An aspartate stood out among the alanines and leucines of one helix in the target, a DUF433 domain-containing protein. The starting nanobody was modelled against this helix and the loop and short strand that follow it. Every structure and binding outcome described here was computed, and none was measured.

Target sequence: MTTNRIEINPDVMLGKPVIRGTRLPVELLLRKLSEDATEADLLDAYPRLTRADIQAALAYAADTLAHETIVLQPA

Starting nanobody: EVQLVESGGGVVQPGGSLRLSCAASGFNFDLIILSWVRQAPGKGPEWVSYILTRFDYERYADSVKGRFTISRDNSKNTLYLQMNSLRPEDTALYYCAKPEYLGGKLAYFLSSQGTLVTVSS

Predicted structure:
Amino acid sequence: MTTNRIEINPDVMLGKPVIRGTRLPVELLLRKLSEDATEADLLDAYPRLTRADIQAALAYAADTLAHETIVLQPA
Amino acid sequence: EVQLVESGGGVVQPGGSLRLSCAASGFNFDLIILSWVRQAPGKGPEWVSYILTRFDYERYADSVKGRFTISRDNSKNTLYLQMNSLRPEDTALYYCAKPEYLGGKLAYFLSSQGTLVTVSS
Repeated sequence: MTTNRIEINPDVMLGKPVIRGTRLPVELLLRKLSEDATEADLLDAYPRLTRADIQAALAYAADTLAHETIVLQPA
Repeated sequence: EVQLVESGGGVVQPGGSLRLSCAASGFNFDLIILSWVRQAPGKGPEWVSYILTRFDYERYADSVKGRFTISRDNSKNTLYLQMNSLRPEDTALYYCAKPEYLGGKLAYFLSSQGTLVTVSS
């Protein structure tokens, strides 16, 4: 189940969503991707990270955006 | 620079179909979230669908489930929305969008003016 790969615990990273079994915040992963990191780059940089973890983090972020306030930013 | 350019909008009768396209450039089209968002006249933006570009994983708003299909063509860096069984309430300006990390928060980035879909008799 992909939803149990993301942990929100007030005692971990001040309650920010992290990948379970690590202290790697979902926010950091998204920042690396926006800086043109590839899947290979992430897996090399974080040896405990798996492809399933990356999928779970992306799904978490996408679900958050889909159900929260949408801001339209023109180019 | 990120560029997202929508096309494929038009006027159709209720029950009709349209296929929207979104040409994307200026970013890594690898591990990314791509979304369709629409804004009906006089209303706030509404999320329609998203896809995770390297996974078989997509989600839909309840209002469009079973009628709309999101997809992508990696060789063309293009996102699609197939819209079937269109209803007047689907009338809106449709945008493709990608998330960006802006000022410590995750938000949608829309880099174009969208494509207009009008469903009326």

Numbering ran sequentially along each chain, without an antibody scheme. All mutations were in the binder, and each variant was built on and compared with the baseline, the best design up to that point.

The first variant changed alanine 107 to leucine, where the alanine had only grazed target Leu65. Its predicted binding paralleled the baseline's, and the mutation was not kept. Leu107 reached target Val71, while two salt bridges disappeared, from binder Arg54 to target Glu39 and from binder Arg59 to target Asp63. The changes may have offset one another, or each may have mattered little.

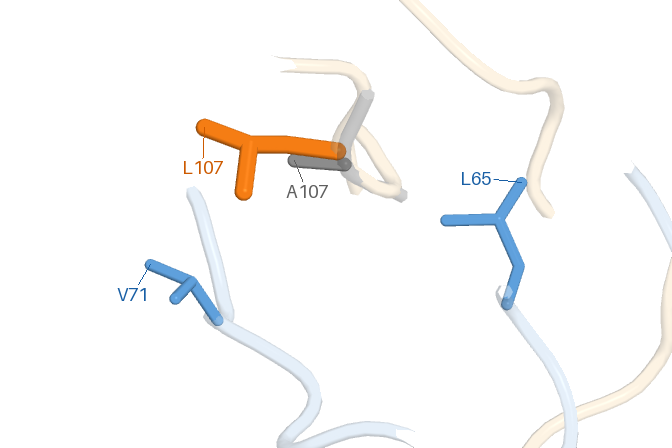
Alanine 107 to leucine, with the old side chain in gray, the new one in orange, and target Leu65 and Val71 in blue. In every panel, a dashed line is a polar contact in that particular model; the text goes by what most predictions agree on, which may be fewer bonds.

Tyrosine 108 to leucine replaced a ring that lay against target Leu65 and Ile70. The variant was expected to bind about as well as the baseline, which stayed in place. Leu108 kept both partners and formed backbone hydrogen bonds with target Thr69 and Val71, but binder Tyr101 and Leu106 lost some packing. In this setting an aliphatic side chain seemed able to stand in for the ring.

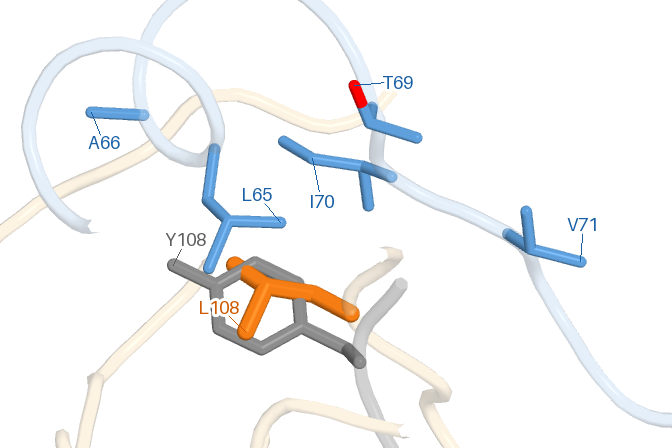
Tyrosine 108 to leucine, with target Leu65, Thr69, Ile70 and Val71.

Arginine 54 to alanine removed a side chain that formed a salt bridge with target Glu39 and also sat near the like charge of target Arg51. The computed outcome was positive for binding, and this variant became the baseline. Ala54 retained the backbone hydrogen bond to target Arg51, and binder Leu31 gained target Leu58, although binder Arg59 lost its salt bridge. Relief of the repulsion between arginines probably outweighed the lost charge pairs.

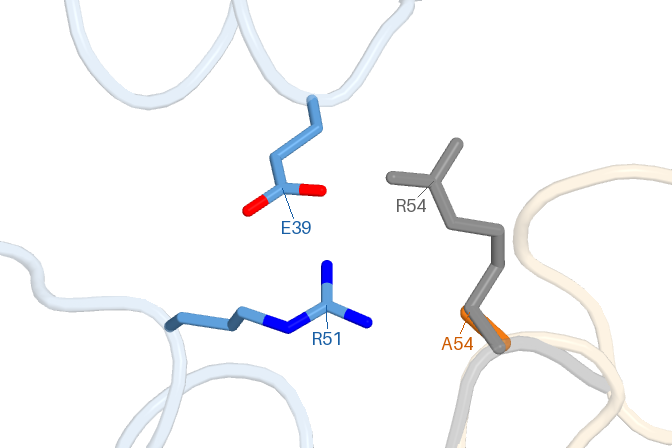
Arginine 54 to alanine, with target Glu39 and Arg51.

Binder Leu102 rested on target Leu72. With leucine 102 to isoleucine, the modelled association seemed to hold, and the baseline was unchanged. Ile102 touched target Gln73 instead, apparently an even trade between neighbouring strand residues.

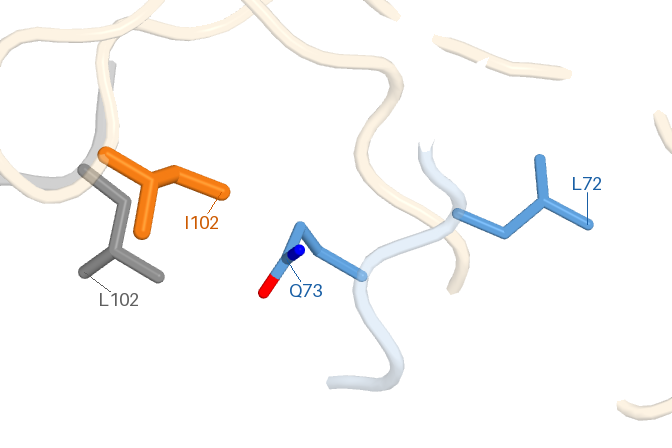
Leucine 102 to isoleucine, with target Leu72 and Gln73.

Tyrosine 101 to phenylalanine took the hydroxyl off a ring that contacted target Glu27 and Leu30. Predicted binding matched the baseline's, and the tyrosine stayed. Phe101 kept both contacts and added target Arg31, suggesting that the hydroxyl contributed little in this pose.

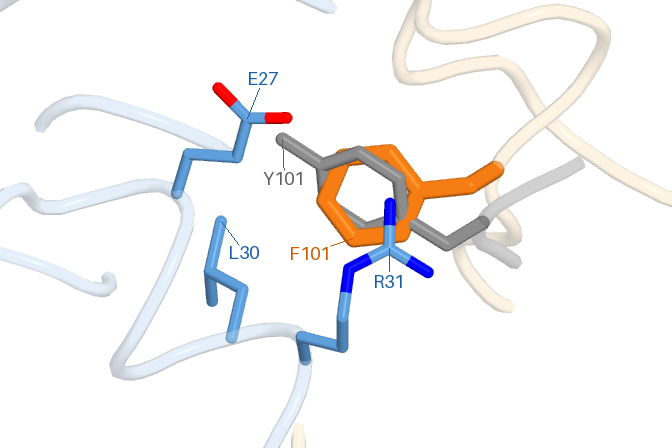
Tyrosine 101 to phenylalanine, with target Glu27, Leu30 and Arg31.

The next variant combined phenylalanine 55 to methionine with tyrosine 108 to leucine. In the current baseline, Phe55 lay against target Arg51 and Gln55, while Tyr108 touched target Leu65 and Thr69 and made backbone hydrogen bonds with Ile70 and Leu72. The variant was expected to bind far less tightly and was dropped. It could not be placed reliably on the target, so there were no new contacts to read. Loss of the Phe55 ring was a plausible cause, since Leu108 had been tolerated before, but the contacts at position 108 had since shifted and neither mutation could be singled out.

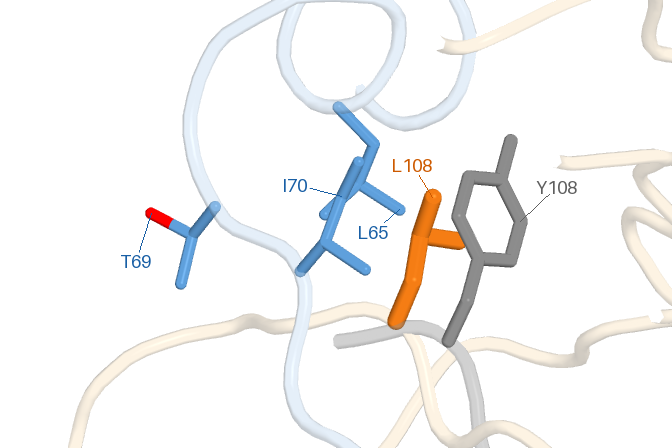
Tyrosine 108 to leucine, with target Leu65, Thr69 and Ile70.

Tyrosine 50 to isoleucine altered a residue that covered target Ala62 and Asp63 and hydrogen-bonded to that aspartate. The computed effect on binding was negative, so Tyr50 was retained. Ile50 touched target Ala62 and Leu65 but no longer Asp63, and packing shifted elsewhere. The likely cost was the hydrogen bond, which a hydrocarbon side chain cannot offer a carboxylate.

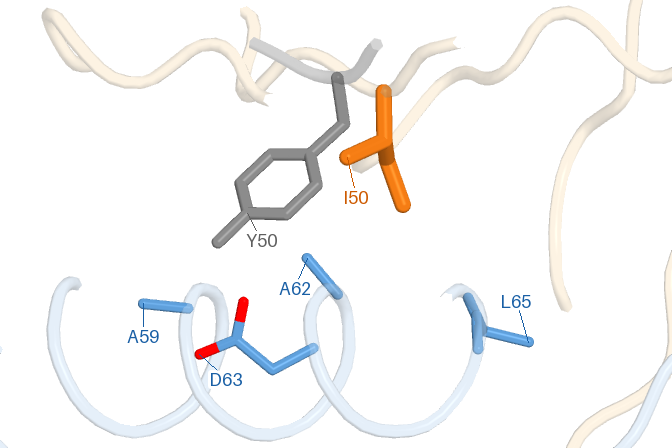
Tyrosine 50 to isoleucine, with target Ala62, Asp63 and Leu65.

Binder Ala107 by now sat against target Ile70 and Leu72. With alanine 107 to isoleucine, the predicted association appeared unchanged, and the alanine stayed. Ile107 met the same two residues, so its extra bulk seemed to find nothing more to engage.

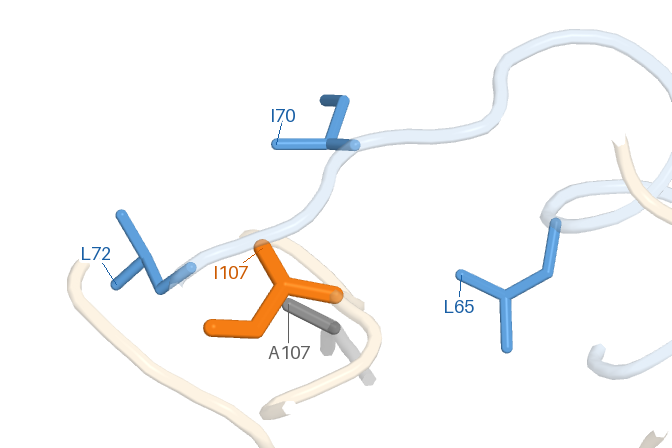
Alanine 107 to isoleucine, with target Leu65, Ile70 and Leu72.

Leucine 31 to isoleucine was paired with alanine 107 to valine. Leu31 had contacted target Leu33, Glu39, Ile54 and Leu58, and Ala107 had contacted target Ile70 and Leu72. Modelled binding was on a par with the baseline's, and neither mutation was kept. Ile31 held only target Leu33 and Glu39, while Val107 moved to target Val71. The contacts did not explain why the reduced packing carried no apparent cost.

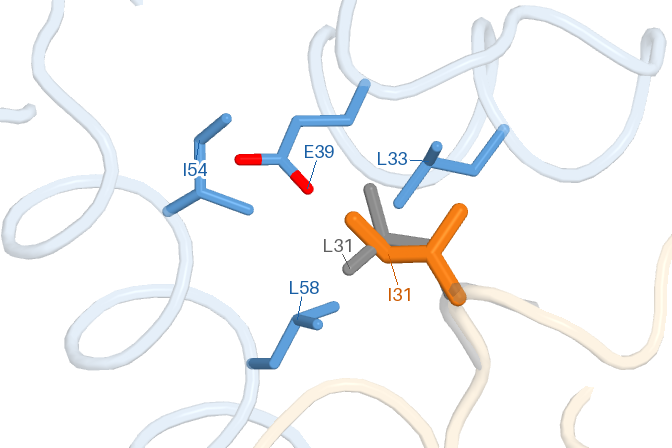
Leucine 31 to isoleucine, with target Leu33, Glu39, Ile54 and Leu58.

Tyrosine 108 to histidine came together with leucine 110 to phenylalanine. Tyr108 had leaned on target Leu65 and Thr69, Leu110 on target Val71, and both had bonded to the target backbone. The variant was predicted to bind more tightly and became the baseline. His108 hydrogen-bonded to the backbone of target Leu65 and touched Leu65 and Ile70, while Phe110 covered target Ile70 and Leu72. Binder Val37 and Gln39 also gained contacts on this stretch as Ala107 lost its own. The target's tail seemed to settle into a better fit, though the credit could not be divided between the mutations.

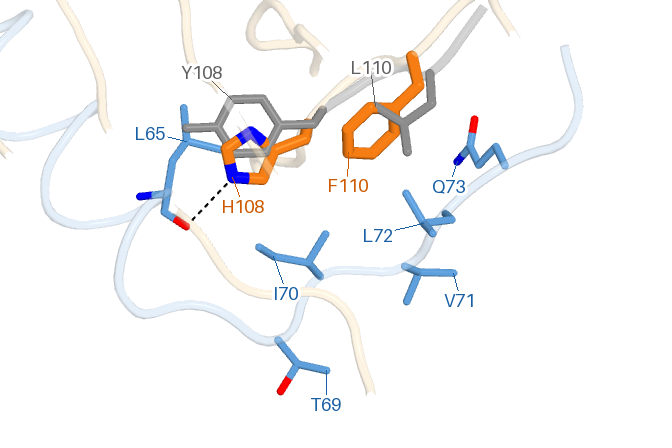
Tyrosine 108 to histidine and leucine 110 to phenylalanine, with target Leu65 and Thr69 through Gln73.

Asparagine 28 to glutamine lengthened a side chain that only brushed target Asp36 and Ala37. The computed outcome was flat for binding, and the baseline stood. Gln28 hydrogen-bonded to the backbone of target Ala37, perhaps gaining little because water can satisfy the same groups at an interface edge.

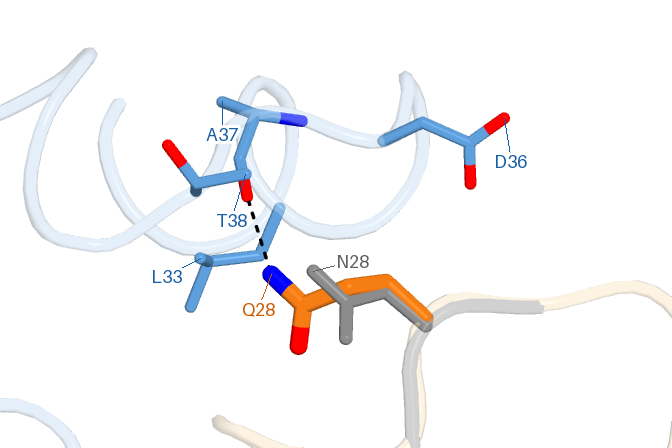
Asparagine 28 to glutamine, with target Asp36, Ala37 and Thr38.

Tyrosine 50 to lysine put a positive charge in place of the ring that lay over target Ala62 and bonded to Asp63. The modelled association seemed to deteriorate sharply, and the mutation was discarded. No dependable pose emerged. Although lysine could in principle pair with the aspartate, this result and the isoleucine one suggested that the site favored a broad ring and a hydrogen-bond donor together.

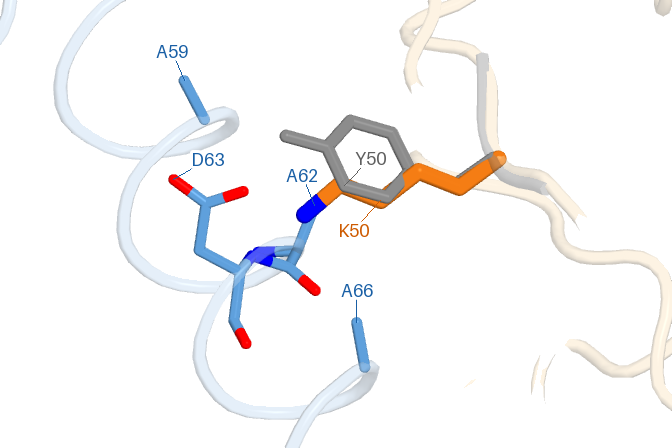
Tyrosine 50 to lysine, laid onto the earlier design's pose, with target Ala59, Ala62, Asp63 and Ala66.

Isoleucine 32 to serine changed a residue with no persistent target contact. In predicted binding the variant outperformed the baseline and replaced it. Ser32 made no persistent contact either, but binder Asn28 gained a hydrogen bond to the backbone of target Ala37, while binder Leu31 and Tyr101 lost some packing. The effect was presumably indirect, perhaps a change in how the binder's loop sat.

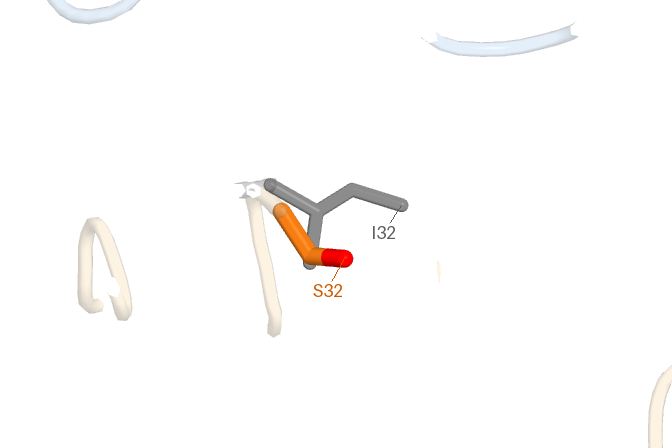
Isoleucine 32 to serine, with no target residue near enough to be drawn.

Phenylalanine 109 to aspartate replaced a residue that nestled against target Leu65, Ile70 and Leu72 and paired its backbone with Val71 and Gln73. The variant was expected to bind less tightly and was set aside. Asp109 held no lasting contact with the target. A carboxylate is costly to bury among hydrophobic side chains, which probably undid the backbone pairing as well.

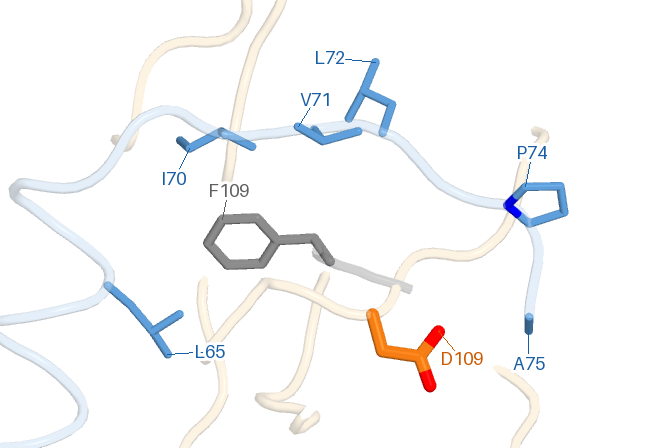
Phenylalanine 109 to aspartate, with target Leu65, Ile70, Val71 and Leu72.

Asparagine 28 to isoleucine was combined with tyrosine 57 to tryptophan. Asn28 had bonded to the backbone of target Ala37, and Tyr57 had rested on target Ala59. The computed outcome was strongly negative for binding, and both mutations were dropped. The complex had no trustworthy arrangement. Isoleucine cannot make a side-chain hydrogen bond and tryptophan may have crowded the helix, but their effects could not be separated.

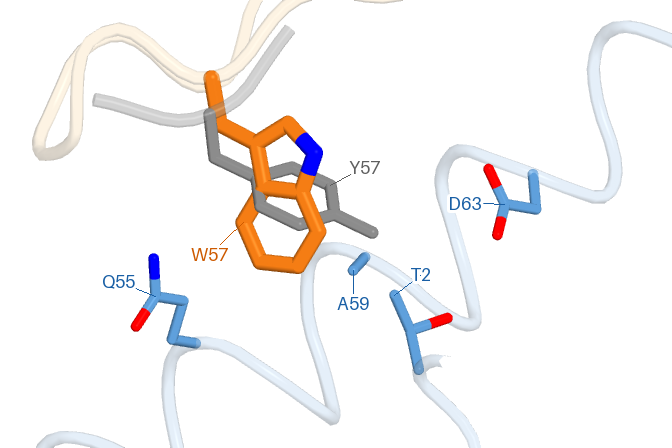
Tyrosine 57 to tryptophan, with target Thr2, Gln55, Ala59 and Asp63.

Binder Ile33 sat on target Leu58 and Ala62. With isoleucine 33 to glutamine, the predicted association appeared to weaken greatly, so the isoleucine stayed. The variant found no reliable placement, plausibly because a polar amide was poorly suited to this nonpolar face of the helix.

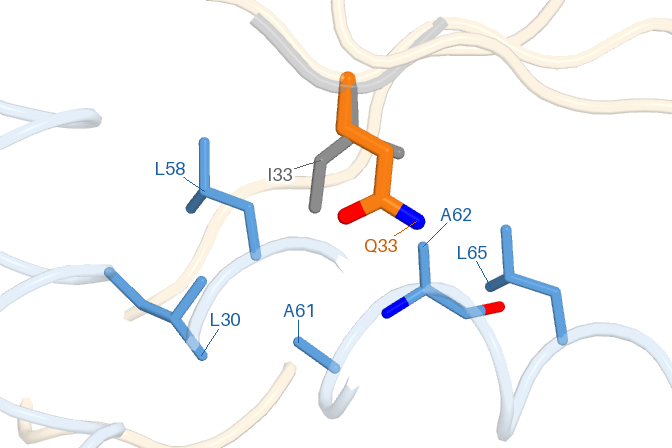
Isoleucine 33 to glutamine, laid onto the earlier design's pose, with target Leu58, Ala61 and Ala62.

Phenylalanine 55 to valine was tried with tyrosine 101 to phenylalanine. Phe55 had spanned target Arg51, Ile54 and Gln55, while Tyr101 had touched target Leu30 and Ala61 and now hydrogen-bonded to the latter's backbone. Predicted binding fell far short of the baseline's, and the pair was not kept. Val55 reached only target Gln55. Phe101 kept its packing and added target Leu65 but lost the hydrogen bond, and binder Asn28 lost its own. Both variants lacking the Phe55 ring had fared badly, which hinted at its importance, although neither isolated it and the Tyr101 hydroxyl may have mattered in this pose.

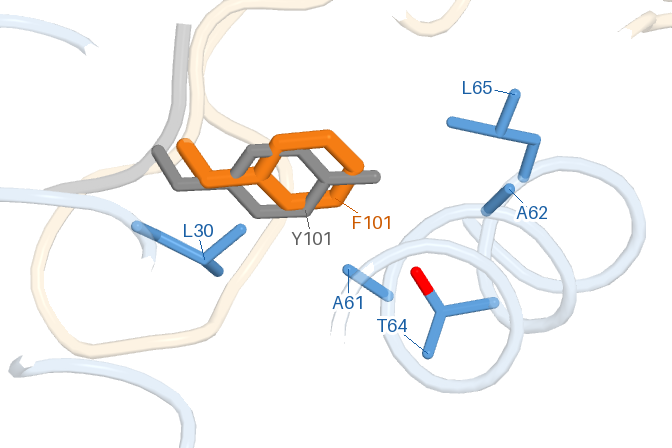
Tyrosine 101 to phenylalanine, with target Leu30, Ala61, Thr64 and Leu65.

Alanine 107 to valine was combined with phenylalanine 109 to valine. Ala107 had only skimmed target Val71, while Phe109 had contacted target Leu65, Ile70 and Leu72 and paired with the backbone of Val71 and Gln73. The variant was expected to bind more tightly and became the baseline. Val107 still made little contact, and Val109 gave up target Leu65 but kept the other packing and the backbone bonds. Binder Tyr101 and Leu106 gained target Thr64, and binder Phe110 gained target Gln73. Valine's preference for extended strands may have steadied the pairing, though neither mutation was tested alone.

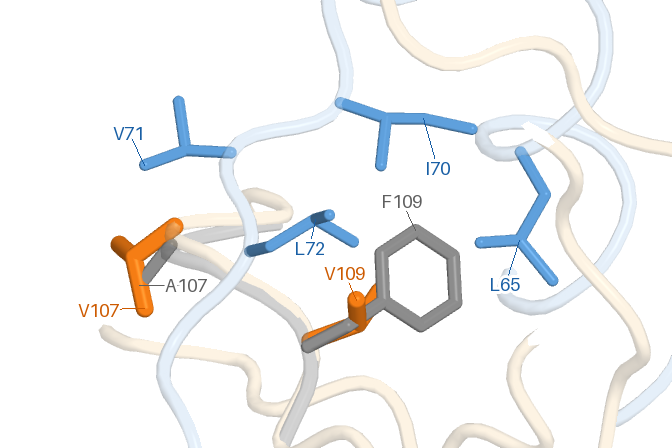
Alanine 107 to valine and phenylalanine 109 to valine, with target Leu65, Ile70, Val71 and Leu72.

That variant was the best overall, with a confidently modelled interface and predicted binding far better than the starting design's. It carried isoleucine 32 to serine, arginine 54 to alanine, alanine 107 to valine, tyrosine 108 to histidine, phenylalanine 109 to valine and leucine 110 to phenylalanine.

Final nanobody: EVQLVESGGGVVQPGGSLRLSCAASGFNFDLSILSWVRQAPGKGPEWVSYILTAFDYERYADSVKGRFTISRDNSKNTLYLQMNSLRPEDTALYYCAKPEYLGGKLVHVFSSQGTLVTVSS

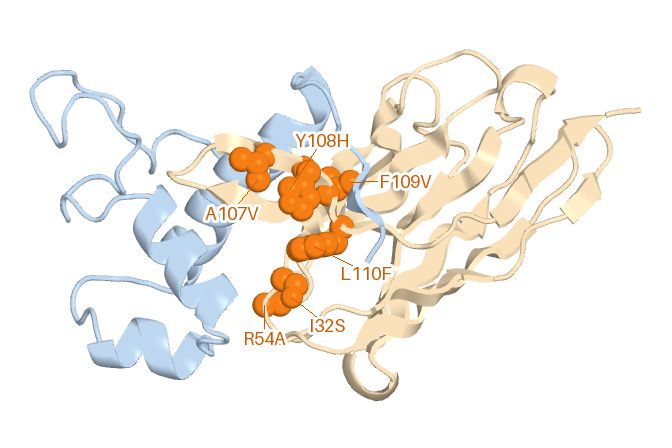
The whole final complex, with the target in pale blue, the binder in pale orange, and side chains that differ from the start as orange spheres.

Along the target's helical surface, the predictions favored a hydrophobic side chain at binder position 33 against target Leu58 and Ala62, and a tyrosine at 50 to cover the helix and bond to target Asp63. They preferred a small, neutral residue at 54 beside target Arg51 and, on the less direct evidence of paired mutations, an aromatic ring at 55. Binder Tyr101 added packing and hydrogen bonds near target Ala61 and Thr64, and serine was favored over isoleucine at binder position 32, just outside the contact surface.

Along the target's tail, the predictions favored backbone pairing through binder positions 109 and 111, with a nonpolar side chain at 109 against target Ile70 and Leu72. Binder His108 with Phe110, and Val107 with Val109, were each favored as pairs, whereas extra bulk at 107 alone brought nothing. The changes to avoid were a polar amide at 33, isoleucine or lysine at 50, a positive charge at 54, a negative charge at 109 and, more tentatively, loss of the ring at 55 or isoleucine at 28 together with tryptophan at 57.